Side-chain swaps in an antibody Fv against a Caulobacteraceae helix-turn-helix protein

Target, a putative DNA-binding helix-turn-helix protein: MLTPEAQRAGRGLLSWGVRELAAHAGVAWTTVSQFENGRPMRESTAAKIVAAFEANGVELISGDDRTGAVLTYARRRG

Starting Fv: VH: QVQLQESGPELVKPGASVKISCKASGYTFTIDNMSWVKQSNGKSLEWIGIILPRSGRTNYNQKFKGKATLTVDQASSTAYMQLNSLTSEDSAVYYCVRQEVFPNQIYYWGQGTTLTVSS VL: DIVLTQSPSSIYASLGERVTLTCKASQDIFNLLNWFQQKPGKSPKTLIYRASKLADGVPSRFSGGGSGQDYSLTISSLEFEDIGIYYCLQNVATTSTFGGGTRLEIK

A model of the two together, with the target as the first chain:
Amino acid sequence: MLTPEAQRAGRGLLSWGVRELAAHAGVAWTTVSQFENGRPMRESTAAKIVAAFEANGVELISGDDRTGAVLTYARRRG
Amino acid sequence: QVQLQESGPELVKPGASVKISCKASGYTFTIDNMSWVKQSNGKSLEWIGIILPRSGRTNYNQKFKGKATLTVDQASSTAYMQLNSLTSEDSAVYYCVRQEVFPNQIYYWGQGTTLTVSS
Amino acid sequence: DIVLTQSPSSIYASLGERVTLTCKASQDIFNLLNWFQQKPGKSPKTLIYRASKLADGVPSRFSGGGSGQDYSLTISSLEFEDIGIYYCLQNVATTSTFGGGTRLEIK
Repeated sequence: MLTPEAQRAGRGLLSWGVRELAAHAGVAWTTVSQFENGRPMRESTAAKIVAAFEANGVELISGDDRTGAVLTYARRRG
Repeated sequence: QVQLQESGPELVKPGASVKISCKASGYTFTIDNMSWVKQSNGKSLEWIGIILPRSGRTNYNQKFKGKATLTVDQASSTAYMQLNSLTSEDSAVYYCVRQEVFPNQIYYWGQGTTLTVSS
Repeated sequence: DIVLTQSPSSIYASLGERVTLTCKASQDIFNLLNWFQQKPGKSPKTLIYRASKLADGVPSRFSGGGSGQDYSLTISSLEFEDIGIYYCLQNVATTSTFGGGTRLEIK
């Protein structure tokens, strides 16, 4: 389940602003912003957000007592 | 260094199906994504779709929904594209393309598979 | 649905000339723009990634620039081996798109 905290964490891992996440997910940027401000998000829209993170190496973590994001990334180049 | 090896050229009849393979090596297959590209008439490049090998999740260009099916075999580090109900318009060169994830997001191209659909 | 418009469609230039190709996106693509070169009879090869970064083994006469919706590829001094077709691609959206290509030929 997507949480605002996990979304912010995922954006932070990728250095994405709200508008950049929205572009990657194909959703309105206001939807991204409003969700982070406590408004609910439809499951179909949340699935697009999750898919955008997954395509960029970020796995979102959800549980009863925790939430977050983990980045798996390619070897860095100098 | 060769990282993507596509299957060889195909000559097929209209109405048939074909499955093109793309063997990956030299990187962790489940980290980067695999996309497929059609090149027609030696110029036009069209993105067909992408598969995320970790989850098997796919996303297709609307034009190719129903035409192309993307799969992976993680154990053999191989991506596949099946093309169905072939017509002469499907004659093209097909590339697999490794897309690196964060931070560089560099594209690496296979050598191409020529598909000829001939009646 | 991000459209990339490349211009010009063809360039005829002399050896040693400075050549600039452009790629305009229909919306901000956050520098997630790639440039590819396809020499005759070969598969495409990445020249530039993330708008401005040179891929390994690419000569320093190639450079990429721009931001937002407007991007460019420059060859500072054209060489004979640079003949081919140049494509841009965006990978911001879940459906990546290519520009139509720019054919580069020597006069």

The target site spans helical residues R19, E20, A23, H24 and E54 to N56, strand residue L71, and loop residues W16, G57 and T72 to A74. Numbering is sequential along each chain, and binder residues are marked heavy or light. All structures and binding changes are computational predictions, not measurements. Each trial modifies the template, the best design so far.

Trial 1. Light V92P replaces a CDR-L3 valine that rests against target A23 and H24 and hydrogen-bonds to H24 through its backbone. Predicted affinity declines, and the template stands. Proline holds no steady contact, although light A93 reaches target A52. Its ring removes the backbone NH and restricts the loop, probably disrupting the fit at H24.

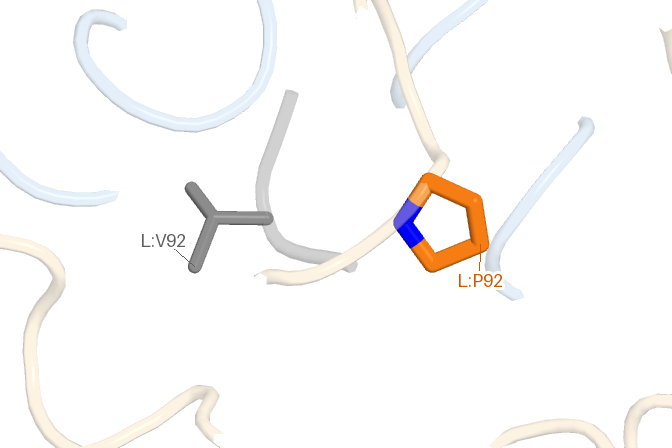
Light V92P, with the old side chain gray and the new one orange; target residues, blue in these close-ups, are too distant to appear here. Here and below, any dashes link polar atoms that lie close in one sampled model; some don't hold up in repeat predictions, and the text doesn't count them.

Trial 2. Heavy S55A+F102S accompanies light Q27H. Heavy F102, in CDR-H3, lies against target L71 and Y73, light Q27 grazes target A23, and heavy S55 has no stable contact. The variant's modelled grip is far looser, and it is discarded. No reliable binding geometry emerges. Losing the aromatic ring is a plausible cause, but the swaps are not separated.

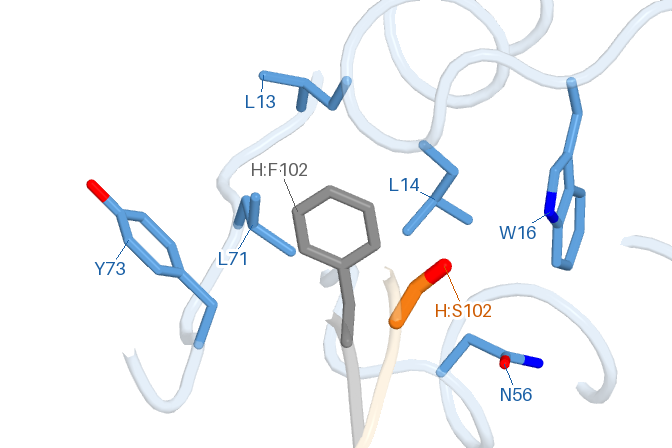
Heavy F102S with target L14, N56, L71 and Y73.

Trial 3. Heavy L52R alters a CDR-H2 leucine that sits against target E54 and A55. The mutant is expected to bind far less avidly and is dropped. It cannot be placed with confidence. Despite the nearby glutamate, a long charged side chain seems ill suited to this close nonpolar contact.

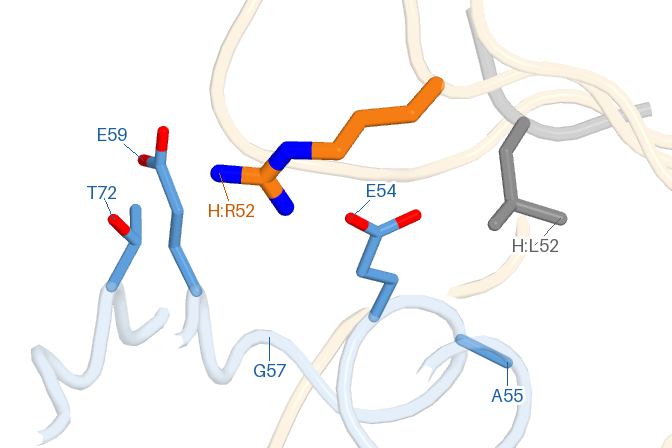
Heavy L52R with target E54, A55 and G57.

Trial 4. Heavy F102Y+Q105R accompanies light T95P. Heavy F102 covers target L71 and Y73, heavy Q105 hydrogen-bonds to target N56, and light T95 makes no lasting contact. Predicted affinity improves, and this design becomes the template. Tyrosine keeps the ring's contacts and adds target L14, arginine preserves the hydrogen bond, and proline stays off the target. Broader aromatic packing may help, though no swap can be credited individually.

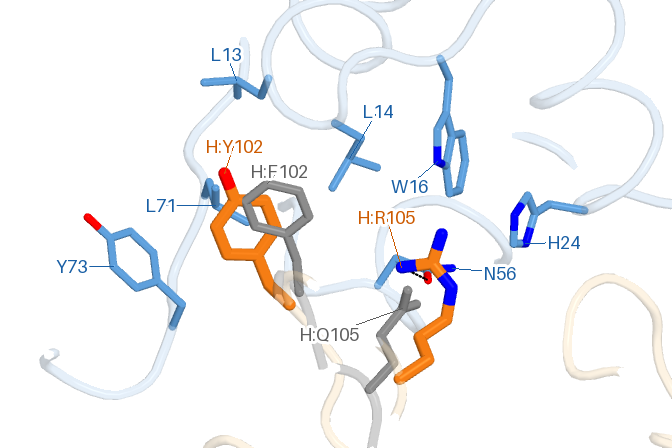
Heavy F102Y+Q105R with target L14, N56, L71 and Y73.

Trial 5. Heavy S55M replaces a CDR-H2 serine that, in the current template, hydrogen-bonds to target E54. The computed grip is looser, so serine stays. Methionine finds no steady partner, the binder shifts, and heavy Y102 loses target L14. The carboxylate likely favors a small hydroxyl donor, which methionine cannot supply.

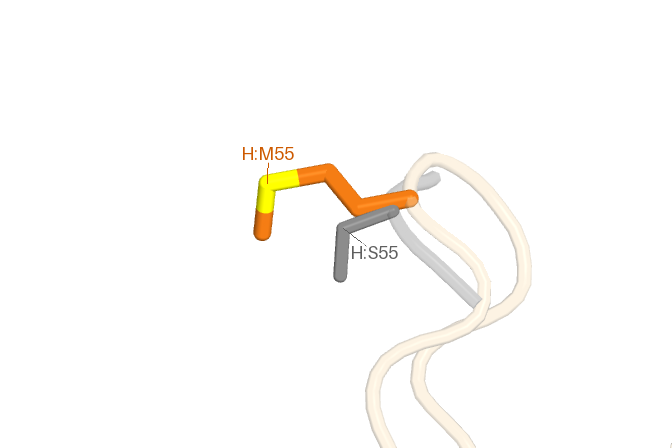
Heavy S55M, with no target residue near enough to draw.

Trial 6. Heavy N33I changes the CDR-H1 asparagine that hydrogen-bonds to the backbone of target A55. The mutant is predicted to bind much less avidly and is rejected. Its placement on the target is uncertain. Isoleucine is branched and nonpolar, so it probably crowds the backbone while leaving a polar group unsatisfied.

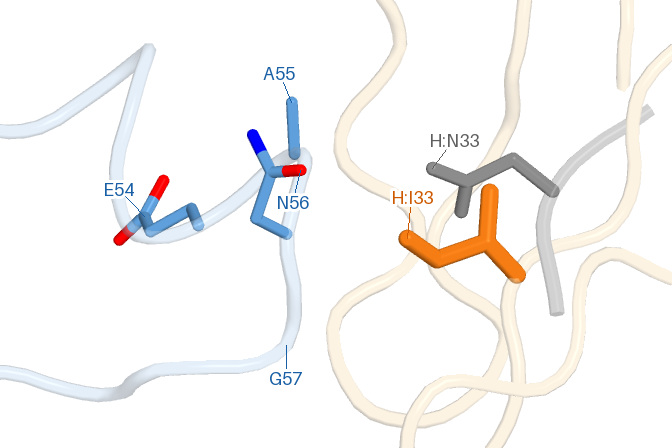
Heavy N33I with target E54, A55, N56 and G57.

Trial 7. Heavy R57G+P103N accompanies light F30I. Heavy R57 forms a salt bridge with target E54, light F30 in CDR-L1 lies along target R19, E20 and A23, and heavy P103 has no persistent contact. Predicted affinity falls sharply, leaving the template unchanged. No dependable complex results. The lost charge pair, the missing ring or a more flexible CDR-H3 could each contribute.

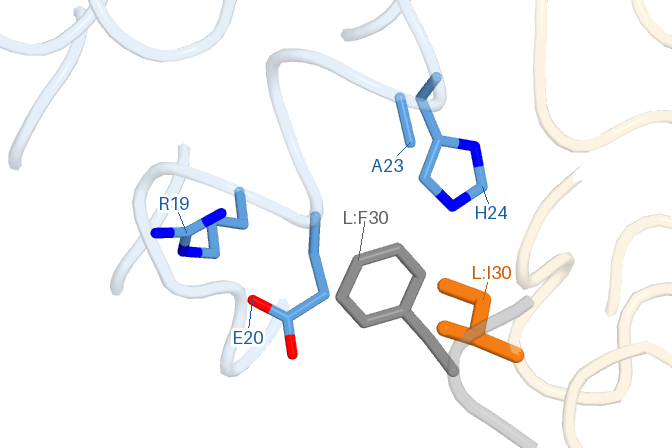
Light F30I with target R19, E20, A23 and H24.

Trial 8. Heavy Y102W enlarges the ring that meets target L14, L71 and Y73. The modelled grip is about the same, and tyrosine is retained. Tryptophan keeps L71 and Y73 but loses L14, while heavy I31 gains target T72 and heavy V101 gains target G57. This patch apparently accepts different aromatics without rewarding extra size.

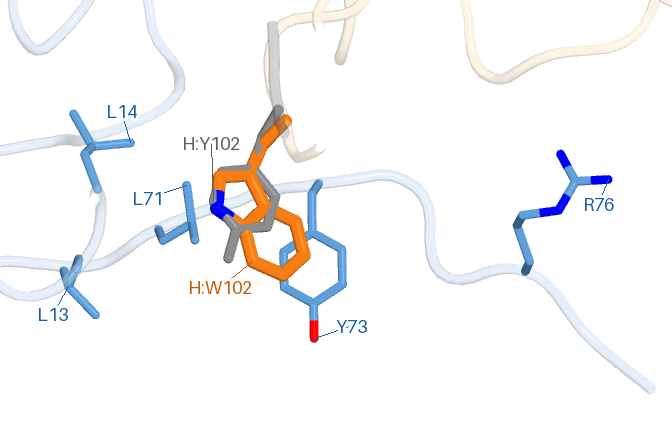
Heavy Y102W with target L14, L71 and Y73.

Trial 9. Light L32W replaces a CDR-L1 leucine that now only brushes target E20 and H24. The mutant is expected to bind more avidly and becomes the template. Tryptophan presses against H24 and hydrogen-bonds to E20 and H24. Heavy V101 also picks up target G57, and heavy R105 settles against target N56. The indole probably suits this partly polar surface by combining a broad face with an NH donor.

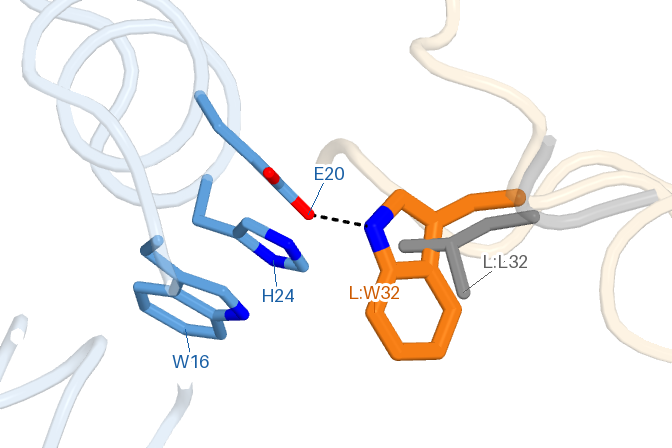
Light L32W with target W16, E20 and H24.

Trial 10. Heavy Y102R accompanies light R50K+V92A. Heavy Y102 covers target L14, L71 and Y73, light V92 meets target A23 and H24, and light R50 has no steady partner. Predicted affinity drops steeply, and the swaps are not kept. The binding geometry is unresolved. Placing a charge at a hydrophobic patch and trimming the valine may both cost packing.

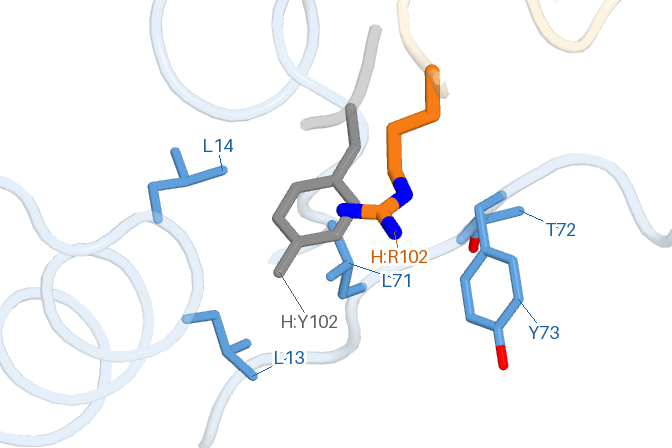
Heavy Y102R with target L14, L71 and Y73.

Trial 11. Heavy Y102R+R105T accompanies light S96L. Heavy Y102 again starts against target L14, L71 and Y73, heavy R105 touches and hydrogen-bonds to target N56, and light S96 lacks stable contacts. The computed grip is looser, and the template holds. Arginine only skims Y73, threonine only skims N56, leucine stays clear, and heavy V101 loses target G57. Lost aromatic packing is a likely factor. Because this complex remains defined, Y102R alone may not explain trial 10.

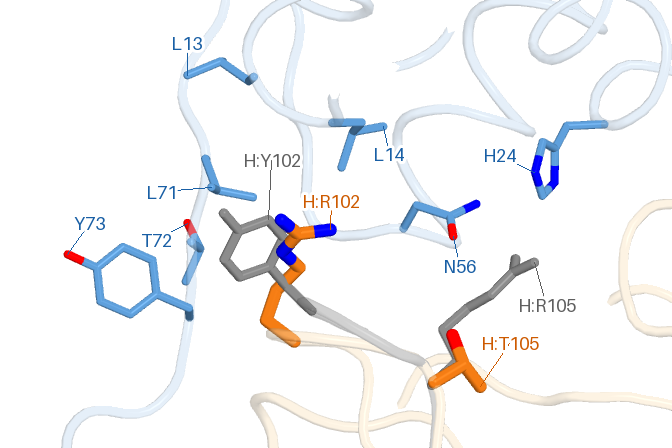
Heavy Y102R+R105T with target L14, N56, L71 and Y73.

Trial 12. Heavy R54K+V101I accompanies light A93D. Heavy V101, in CDR-H3, sits against target N56 and G57, while heavy R54 and light A93 graze target T72 and A23, respectively. The mutant is predicted to bind far less avidly and is set aside. No trustworthy arrangement is found. Added bulk near G57 or a new charge near A23 could be responsible.

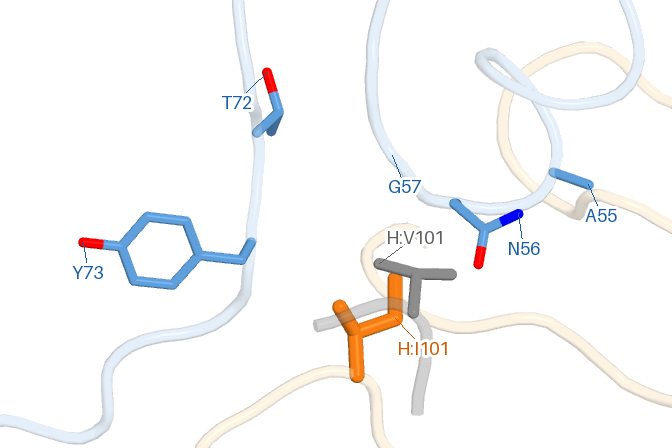
Heavy V101I with target A55, N56 and G57.

Trial 13. Heavy G26F accompanies light F30L+W32K. Light F30 spans target R19, E20 and A23, light W32 bonds to target E20 and H24, and heavy G26 makes no regular contact. Predicted affinity declines greatly, so the template stays. The variant has no well-defined position on the target. Removing both CDR-L1 rings plausibly uncovers the helix, although the glycine swap may also matter.

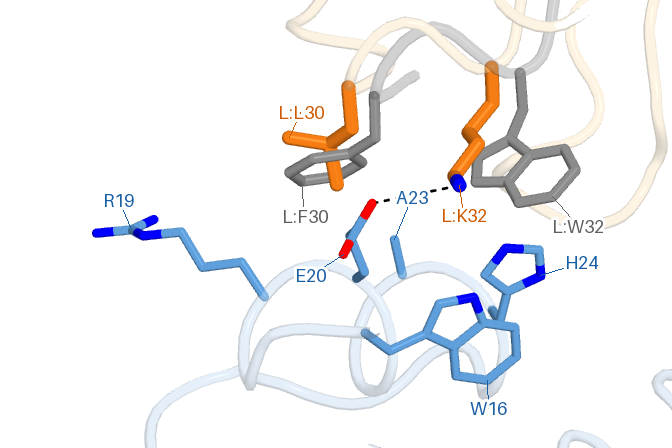
Light F30L+W32K with target R19, E20, A23 and H24.

Trial 14. Heavy Y27N+I31L+L52A alters CDR-H1 and CDR-H2. Heavy I31 contacts target T72, Y73 and A74, heavy L52 contacts target E54, and heavy Y27 has no consistent partner. The modelled grip is looser, and the variant is dropped. Leucine 31 keeps only A74, and neither alanine nor asparagine engages the target. Heavy T28 gains A74, but this apparently fails to offset the lost packing.

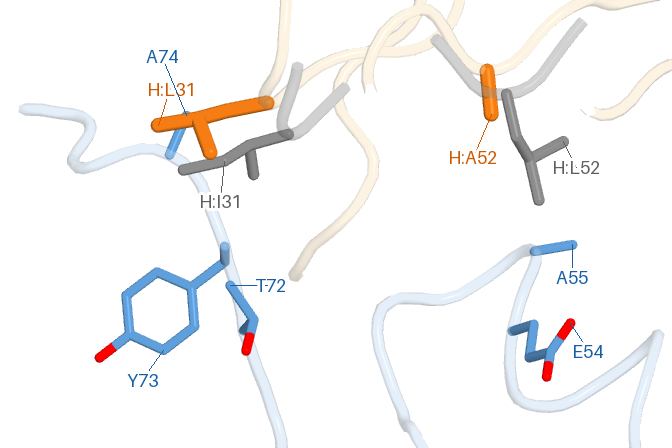
Heavy I31L+L52A with target E54, T72, Y73 and A74.

Trial 15. Heavy I106G+Y107F accompanies light S96Y, at CDR-H3 and CDR-L3 positions without steady target contacts. The mutant is expected to bind more avidly and becomes the template. The new residues also stay off the target. Light W32 gains target W16, while heavy V101 loses target G57 and heavy R105 loses target N56. These contacts do not clearly explain the gain, which may reflect loop rearrangement.

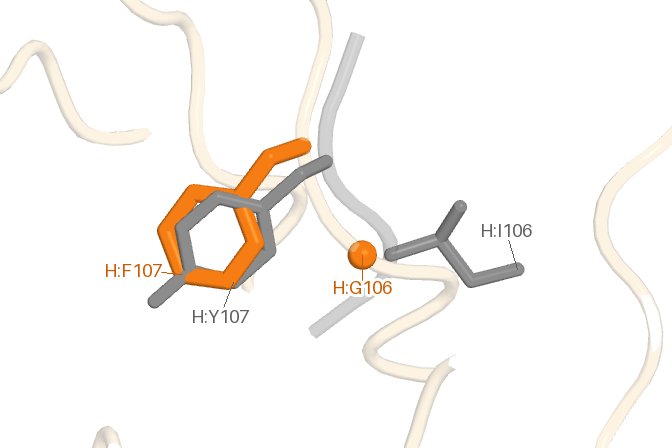
Heavy I106G+Y107F, with no target residue near enough to draw.

The best design is that of trial 15, carrying heavy F102Y+Q105R+I106G+Y107F and light L32W+T95P+S96Y. Its interface is modelled with confidence, and its predicted binding is far better than at the start.

Final Fv: VH: QVQLQESGPELVKPGASVKISCKASGYTFTIDNMSWVKQSNGKSLEWIGIILPRSGRTNYNQKFKGKATLTVDQASSTAYMQLNSLTSEDSAVYYCVRQEVYPNRGFYWGQGTTLTVSS VL: DIVLTQSPSSIYASLGERVTLTCKASQDIFNWLNWFQQKPGKSPKTLIYRASKLADGVPSRFSGGGSGQDYSLTISSLEFEDIGIYYCLQNVATPYTFGGGTRLEIK

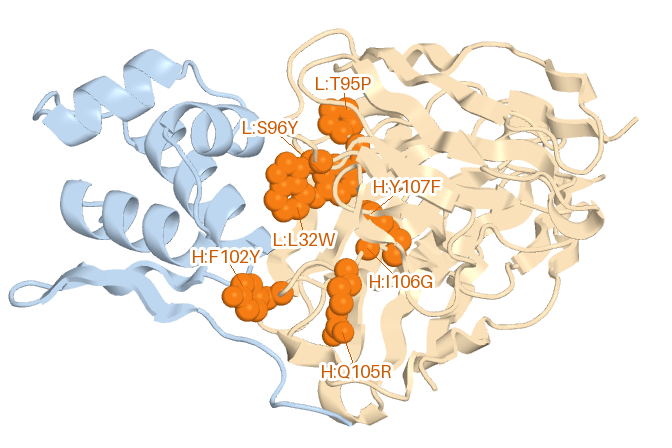
The final complex, with the target pale blue, the binder pale orange and side chains that differ from the start as orange spheres.

The predictions favor tryptophan at light 32 against target W16, E20 and H24, with valine at light 92 maintaining packing and a backbone hydrogen bond. Around target E54 and A55, they favor asparagine at heavy 33 and serine at heavy 55 for hydrogen bonding, and leucine at heavy 52 for packing. Target L71 and Y73 suit an aromatic at heavy 102, where tyrosine and tryptophan perform alike. Light F30 on the helix, the heavy R57 salt bridge, and compact hydrophobic contacts from heavy I31 and V101 also appear worth keeping, though they are altered only in combination. The bond from heavy 105 to target N56 seems dispensable. The predictions disfavor proline at light 92, arginine at heavy 52, nonpolar replacements at heavy 33 or 55, and combinations that strip the aromatic rings from the interface.